# Reshaping a nanobody against a DUF3006 protein

The target is a DUF3006 domain-containing protein from Gammaproteobacteria, and the binder is a 118-residue nanobody.

Target sequence: MKFNMSVNDNFASFFDEGSEIYIFVDSFDNENFDVRLGNISESELIGSISAKSDSELNSKLEELYRSFMEG

Starting nanobody: EVQLVESGGGLVQPGGSLTLSCAASGSIFIIYSAAWYRQAPGKKRELVAGINSGGNTKYMDSVKGRFTISRDNAKNSVYLQMNSLRAEDTAVYYCAALILPPGGSAYWGQGTLVTVSS

Predicted complex (target, then binder):
Amino acid sequence: MKFNMSVNDNFASFFDEGSEIYIFVDSFDNENFDVRLGNISESELIGSISAKSDSELNSKLEELYRSFMEG
Amino acid sequence: EVQLVESGGGLVQPGGSLTLSCAASGSIFIIYSAAWYRQAPGKKRELVAGINSGGNTKYMDSVKGRFTISRDNAKNSVYLQMNSLRAEDTAVYYCAALILPPGGSAYWGQGTLVTVSS
């Protein structure tokens, strides 16, 4: 799954149609990004990402999501 | 189409209080996380306060101790309680939120004007 978030965004969500899981990302300091997986009713924090560019943020999001889904 | 509707703005004296409200249109649209921003004439829009789905909050330094962001999931609403208002708090206040369905980029309200003047 590919992500397209900006480090200037304070929050975004993405939907993986294959797994029917939402990925929620939020950051209020625009450097540390909390990542949650779940649905409208329940979501679980799976990690935090430190990133200073869109490319770094999206690469780390892909890696974190893939690792969680494989593990 | 989902919309965010702000309310509660107005004219208030320094030291006064206001409560801003933000609600999603329609009962099927759920606010997952939200934030309040403000923009004064000639200035950049700035984040005032945010609240995530877990209830964690953050505030810009100048409003800490004076402003409180909260949410009421039963009413599908987010609030900004503003106390000890100062002239420099004068701005248009915007609500932005992640709304499910459909997700994606945040939705923005139209803004509500807060004027702090004697």

The site spans several strands and their loops, mixing aromatic residues (F11, Y22, F24, F28) with acidic ones (D9, D26, E42). Initially, the nanobody's A35, L98 and A106 gather around target F11, its L47 and K58 meet F28, and its Y32 and L100 lie against F24. Numbering runs sequentially along each chain, without an antibody scheme.

All complexes here are modeled, so structures and binding outcomes are predictions, not measurements. Each variant is compared with the baseline, the best design so far.

## Y32W, A34M, N52Y and A97Y

With Y32W, A34M, N52Y and A97Y, the complex is predicted to form less readily. In CDR1, Y32 had rested on target F24 and hydrogen-bonded to S43; the other three positions only grazed the target. The variant cannot be placed reliably. Every replacement adds bulk, so crowding is plausible, but none can be singled out.

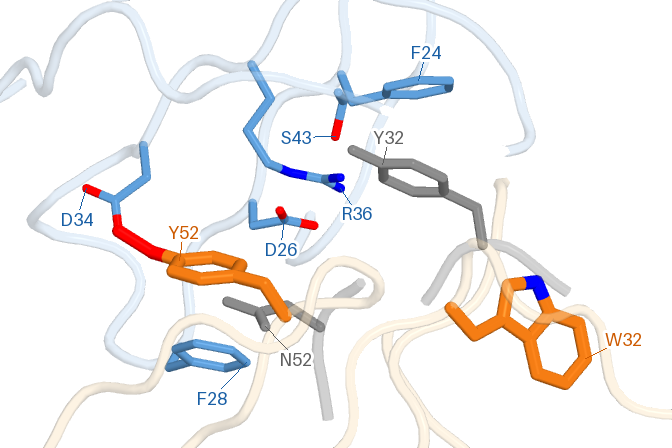
N52Y and Y32W near target F24, D26, F28 and S43, with old side chains gray, new ones orange and target residues blue. Throughout, dashed lines are the polar contacts of just the one model drawn; the text counts only contacts that most of the models share.

## S105T and A106D

The CDR3 pair S105T and A106D earns a flag for a predicted affinity gain. T105 reaches target D9, where serine had no lasting contact. D106 keeps alanine's contact with target F11, adds N10, and hydrogen-bonds to the backbone of both, including a main-chain pairing with F11. Elsewhere, binder S33 gains a hydrogen bond to target D26, and binder Y37 one to the backbone of target F28.

These bonds probably outweigh the cost of putting a carboxylate near target D9, though the two replacements share the credit. Both carry forward.

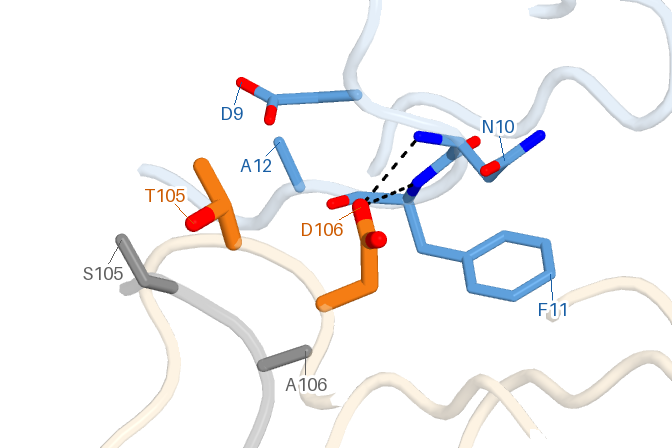
A106D and S105T beside target D9, N10, F11 and A12.

## L98K

Against the baseline, L98K loses heavily on predicted affinity. This CDR3 leucine had nestled against target F11, A12 and S13, and with lysine no convincing arrangement emerges. The likely cost is burying a charge where a branched hydrocarbon met an aromatic ring.

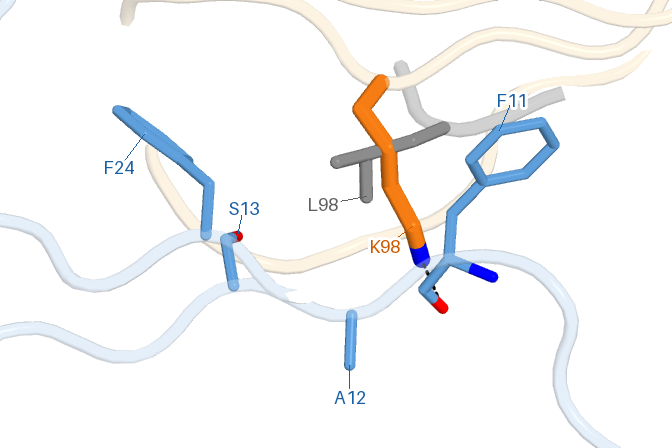
L98K with target F11, A12, S13 and F24.

## Y32G, S53T, G54H and P101F

If the binder takes on Y32G, S53T, G54H and P101F, the complex is expected to form more readily. G32 gives up tyrosine's hold on target F24 and I40, and CDR2 steps in. T53 trades serine's hydrogen bonds to target D26 for contact with F24. Where glycine merely brushed target R36, H54 lies against F24, E42 and S43, hydrogen-bonding to S43 and the backbone of N39 and I40. In CDR3, F101 reaches target Y22 and I40, which proline did not.

Histidine's flat, polar ring seems well suited to a patch combining an aromatic face with available backbone, but its contribution is not isolated. All four replacements carry forward, despite some lost packing, including binder A35 against target F11.

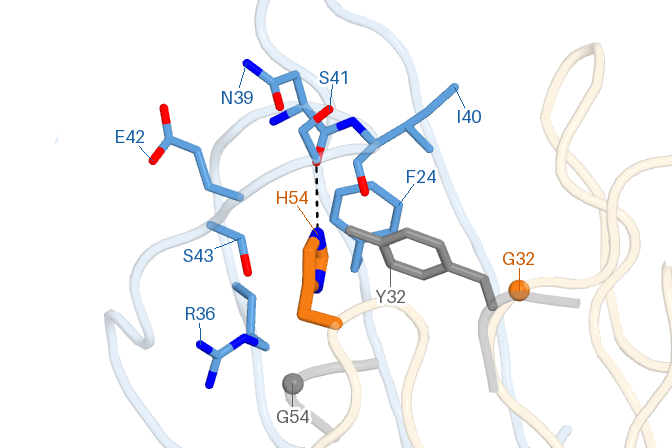
G54H and Y32G with target F24, R36 and the stretch from N39 to S43.

## S33Y, N56G, L98F and G103A

The flag on S33Y, N56G, L98F and G103A is a large predicted affinity loss. Binder S33 had touched target F11 while bonding to D26, and binder L98 had covered F11 and A12; the other two were peripheral. No dependable pose remains, perhaps because two new rings overcrowd target F11.

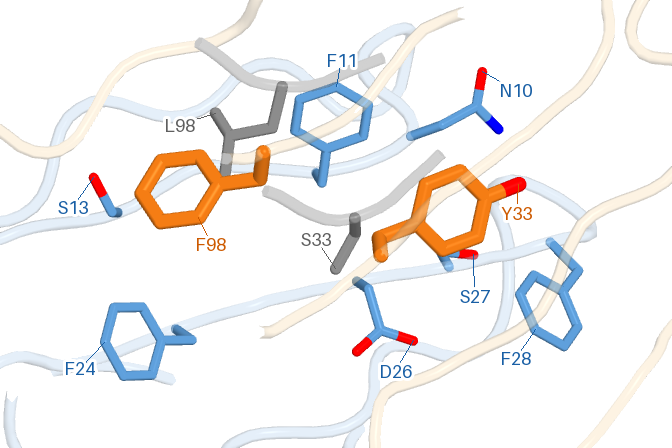
S33Y and L98F near target F11, F24, D26 and F28.

## A34L, I51V, L98I and G103R

The variant with A34L, I51V, L98I and G103R falls far behind the baseline on predicted affinity. The nanobody shifts, with I98 leaving target A12 and meeting N10, F11, D26 and S27. Binder L34 and R103 find no stable partner, and V51 still only skims target F28. New hydrogen bonds appear, but binder Y37 loses its bond to target N10, and S33 and A35 lose packing on F11 and F28 respectively. The new register appears to fit worse.

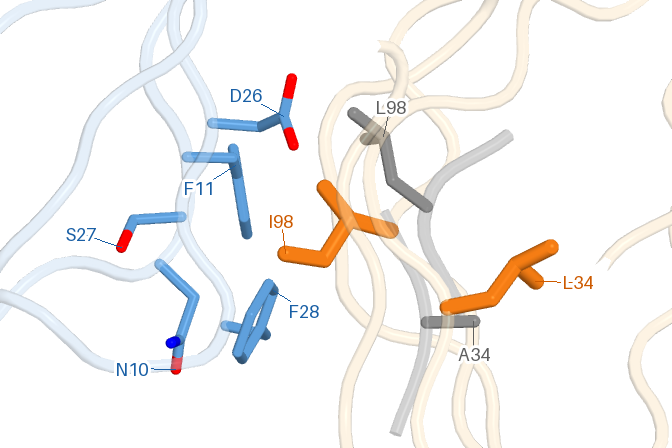
L98I and A34L near target N10, F11, D26 and F28, with the old binder laid onto the new pose.

## A34Y and L100Y

With A34Y and L100Y, the modeled complex forms far less readily. Both original residues made only glancing contacts, A34 with target F11 and F28, and L100 with target S13, F24 and I40. The variant has no trustworthy placement, suggesting that light contact need not mean room for tyrosine.

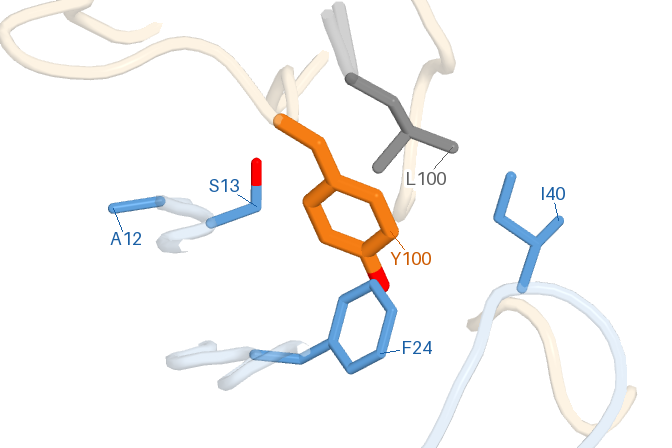
L100Y laid onto the earlier pose, beside target A12, S13, F24 and I40.

## S33L and A97D

S33L with A97D is flagged for a steep drop in predicted affinity. Leucine's side chain cannot replace serine's hydrogen bond to target D26, while aspartate puts a charge where binder A97 grazed target F11. Either could explain why the binding mode becomes uncertain.

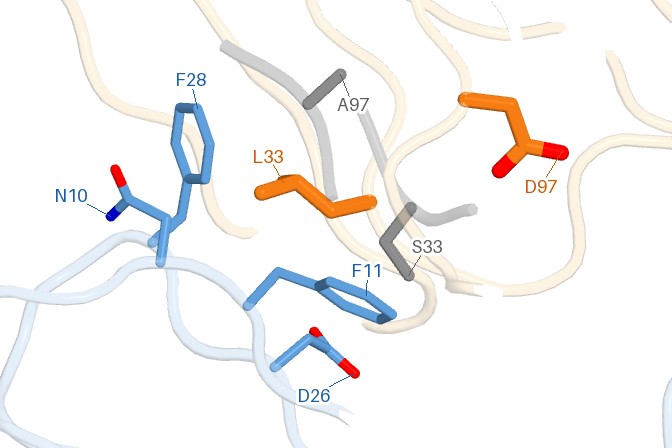
S33L and A97D with target N10, F11, D26 and F28.

## D106R

Against the baseline, D106R loses by a wide margin on computed affinity. Reversing the charge beside target D9 looks attractive, yet the variant settles into no clear pose. Aspartate's fit against the backbone of target N10 and F11 apparently matters more than the nearby repulsion.

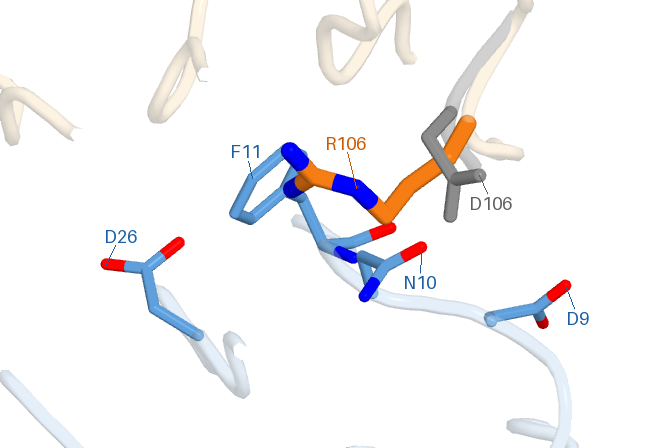
D106R laid onto the earlier pose, with target D9, N10, F11 and D26.

## S33Q and T105N

If the binder acquires S33Q and T105N, the complex is predicted to form much less readily. Both remain polar, but the interface is no longer well defined. Glutamine may be too long for serine's place between target F11 and D26, and asparagine may not reproduce threonine's contact with target D9.

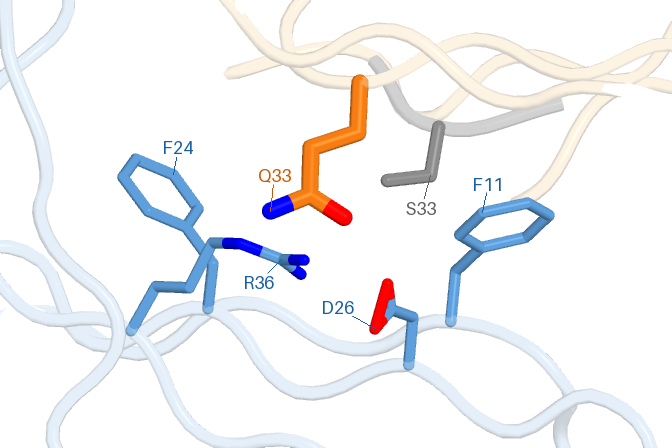
S33Q among target F11, F24, D26 and R36.

## I51V

On its own, I51V is flagged for a predicted gain in affinity. This CDR2 residue skims target F28 both before and after. Elsewhere, binder A35 regains target F11, while binder F101 lets go of I40. The direct contacts do not explain the gain, though a subtle resettling might. V51 carries forward, and its earlier appearance in a losing combination shows how companions can mask a useful replacement.

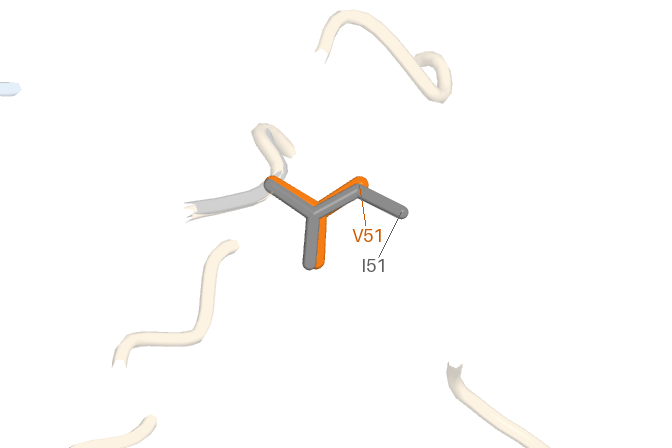
I51V, with no target residue close enough to be drawn.

## S33K

The S33K variant trails the new baseline badly on predicted affinity. Lysine could in principle pair with target D26, but no credible complex results. As with tyrosine, leucine and glutamine, the side chain probably outgrows the space where serine touches target F11 and bonds to D26.

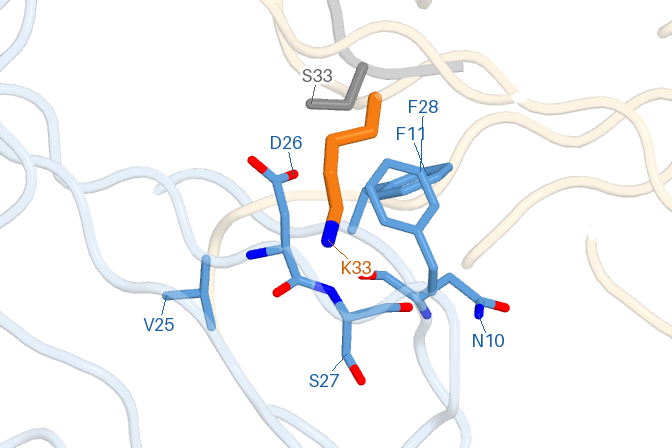
S33K laid onto the earlier pose, near target F11, D26 and F28.

## T53R, A97V, L100H and T105Y

With T53R, A97V, L100H and T105Y, the complex is expected to form far less readily. Binder T53 and T105 had sat against target F24 and D9 respectively, while A97 and L100 made marginal contact. Enlarging both threonines may spoil their fit, but without a reliable pose the cause stays open.

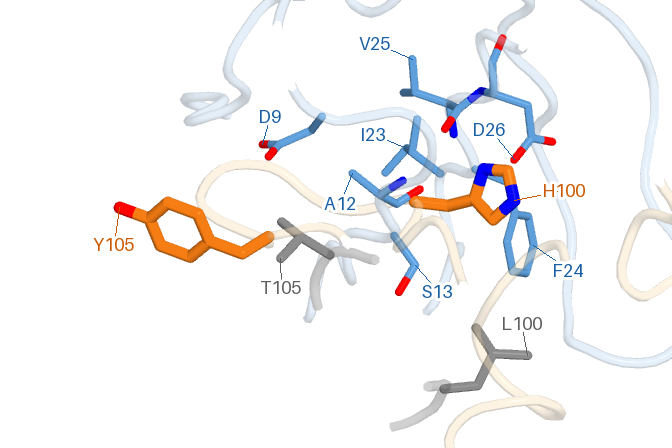
L100H and T105Y laid onto the earlier pose, near target D9, S13, F24 and D26.

## N56P and A97P

N56P and A97P draw a flag for a major loss of predicted affinity. The original residues only brushed target R36 and F11 respectively, so contacts say little about why the pose becomes doubtful. Proline restricts the backbone and removes an amide hydrogen, which may distort CDR2 or the base of CDR3.

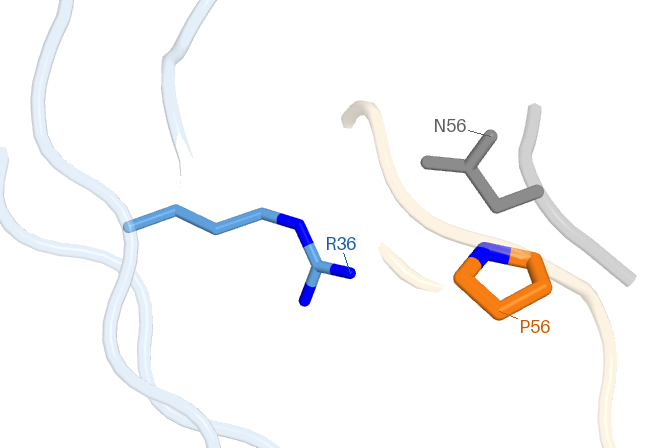
N56P beside target R36.

## H54G and D106R

Against the baseline, H54G with D106R loses heavily on modeled affinity. G54 abandons histidine's network with target F24 and N39 through S43, and just grazes R36. In a shifted pose, R106 does form a salt bridge with target D9, but the main-chain pairing with F11 disappears, as does that between binder G104 and target S13. The charge pair seems poor compensation.

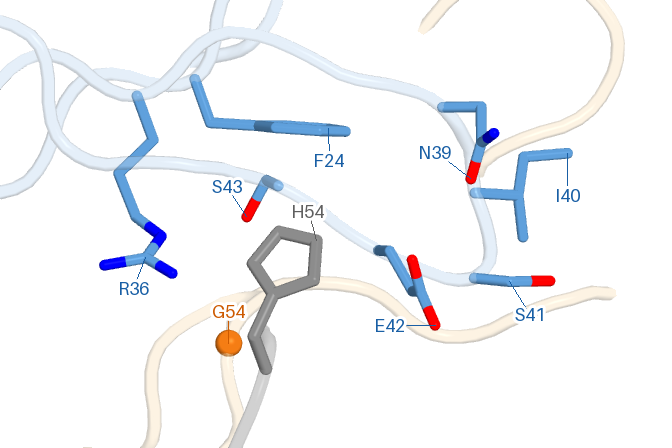
H54G with target F24, R36 and N39 through S43.

## A34Y

With A34Y alone, the complex is predicted to form far less readily. Alanine had lightly touched target F11 and F28, and tyrosine leaves the nanobody without a settled position. Methionine and leucine here also belonged to losing variants, suggesting little spare room, whether at the interface or within the nanobody.

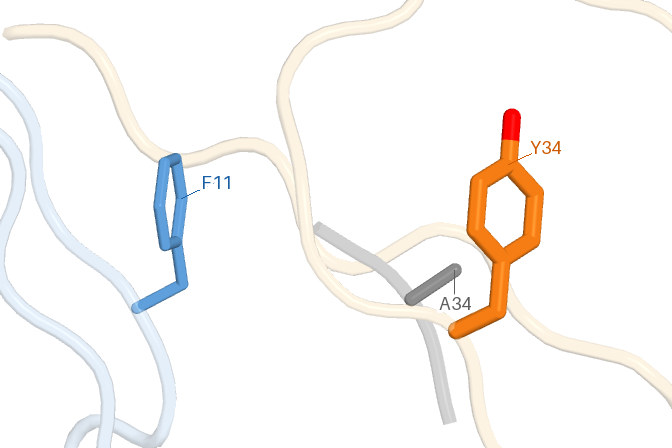
A34Y beside target F11.

## What this target wants from a binder

The best design carries Y32G, I51V, S53T, G54H, P101F, S105T and A106D. It is predicted to bind far better than the start, with a confidently modeled interface.

Final nanobody: EVQLVESGGGLVQPGGSLTLSCAASGSIFIIGSAAWYRQAPGKKRELVAGVNTHGNTKYMDSVKGRFTISRDNAKNSVYLQMNSLRAEDTAVYYCAALILFPGGTDYWGQGTLVTVSS

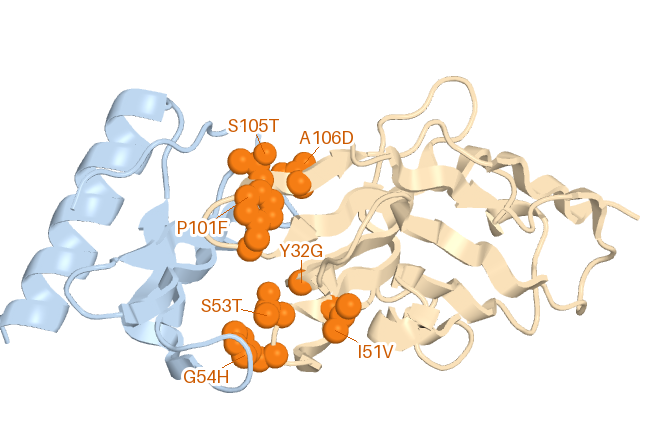
The final complex, with the target pale blue, the binder pale orange and side chains that differ from the start as orange spheres.

Around target F11 and F28, the predictions favor compact binder residues: S33 bonding to target D26, alanines at 34 and 35, and an aliphatic L98, supported by framework Y37 and L47. On one flank they favor T53 and a hydrogen-bonding ring at 54, facing target F24 and N39 through S43. On the other they favor G104, T105 and D106 along target D9 through S13, where backbone hydrogen bonds appear to count for more than opposite charge. Valine is preferred to isoleucine at binder position 51.

Single replacements argue against lysine at binder positions 33 and 98, tyrosine at 34 and arginine at 106. Combined replacements also caution, less directly, against other large residues at 33 and 34, and against giving up A97.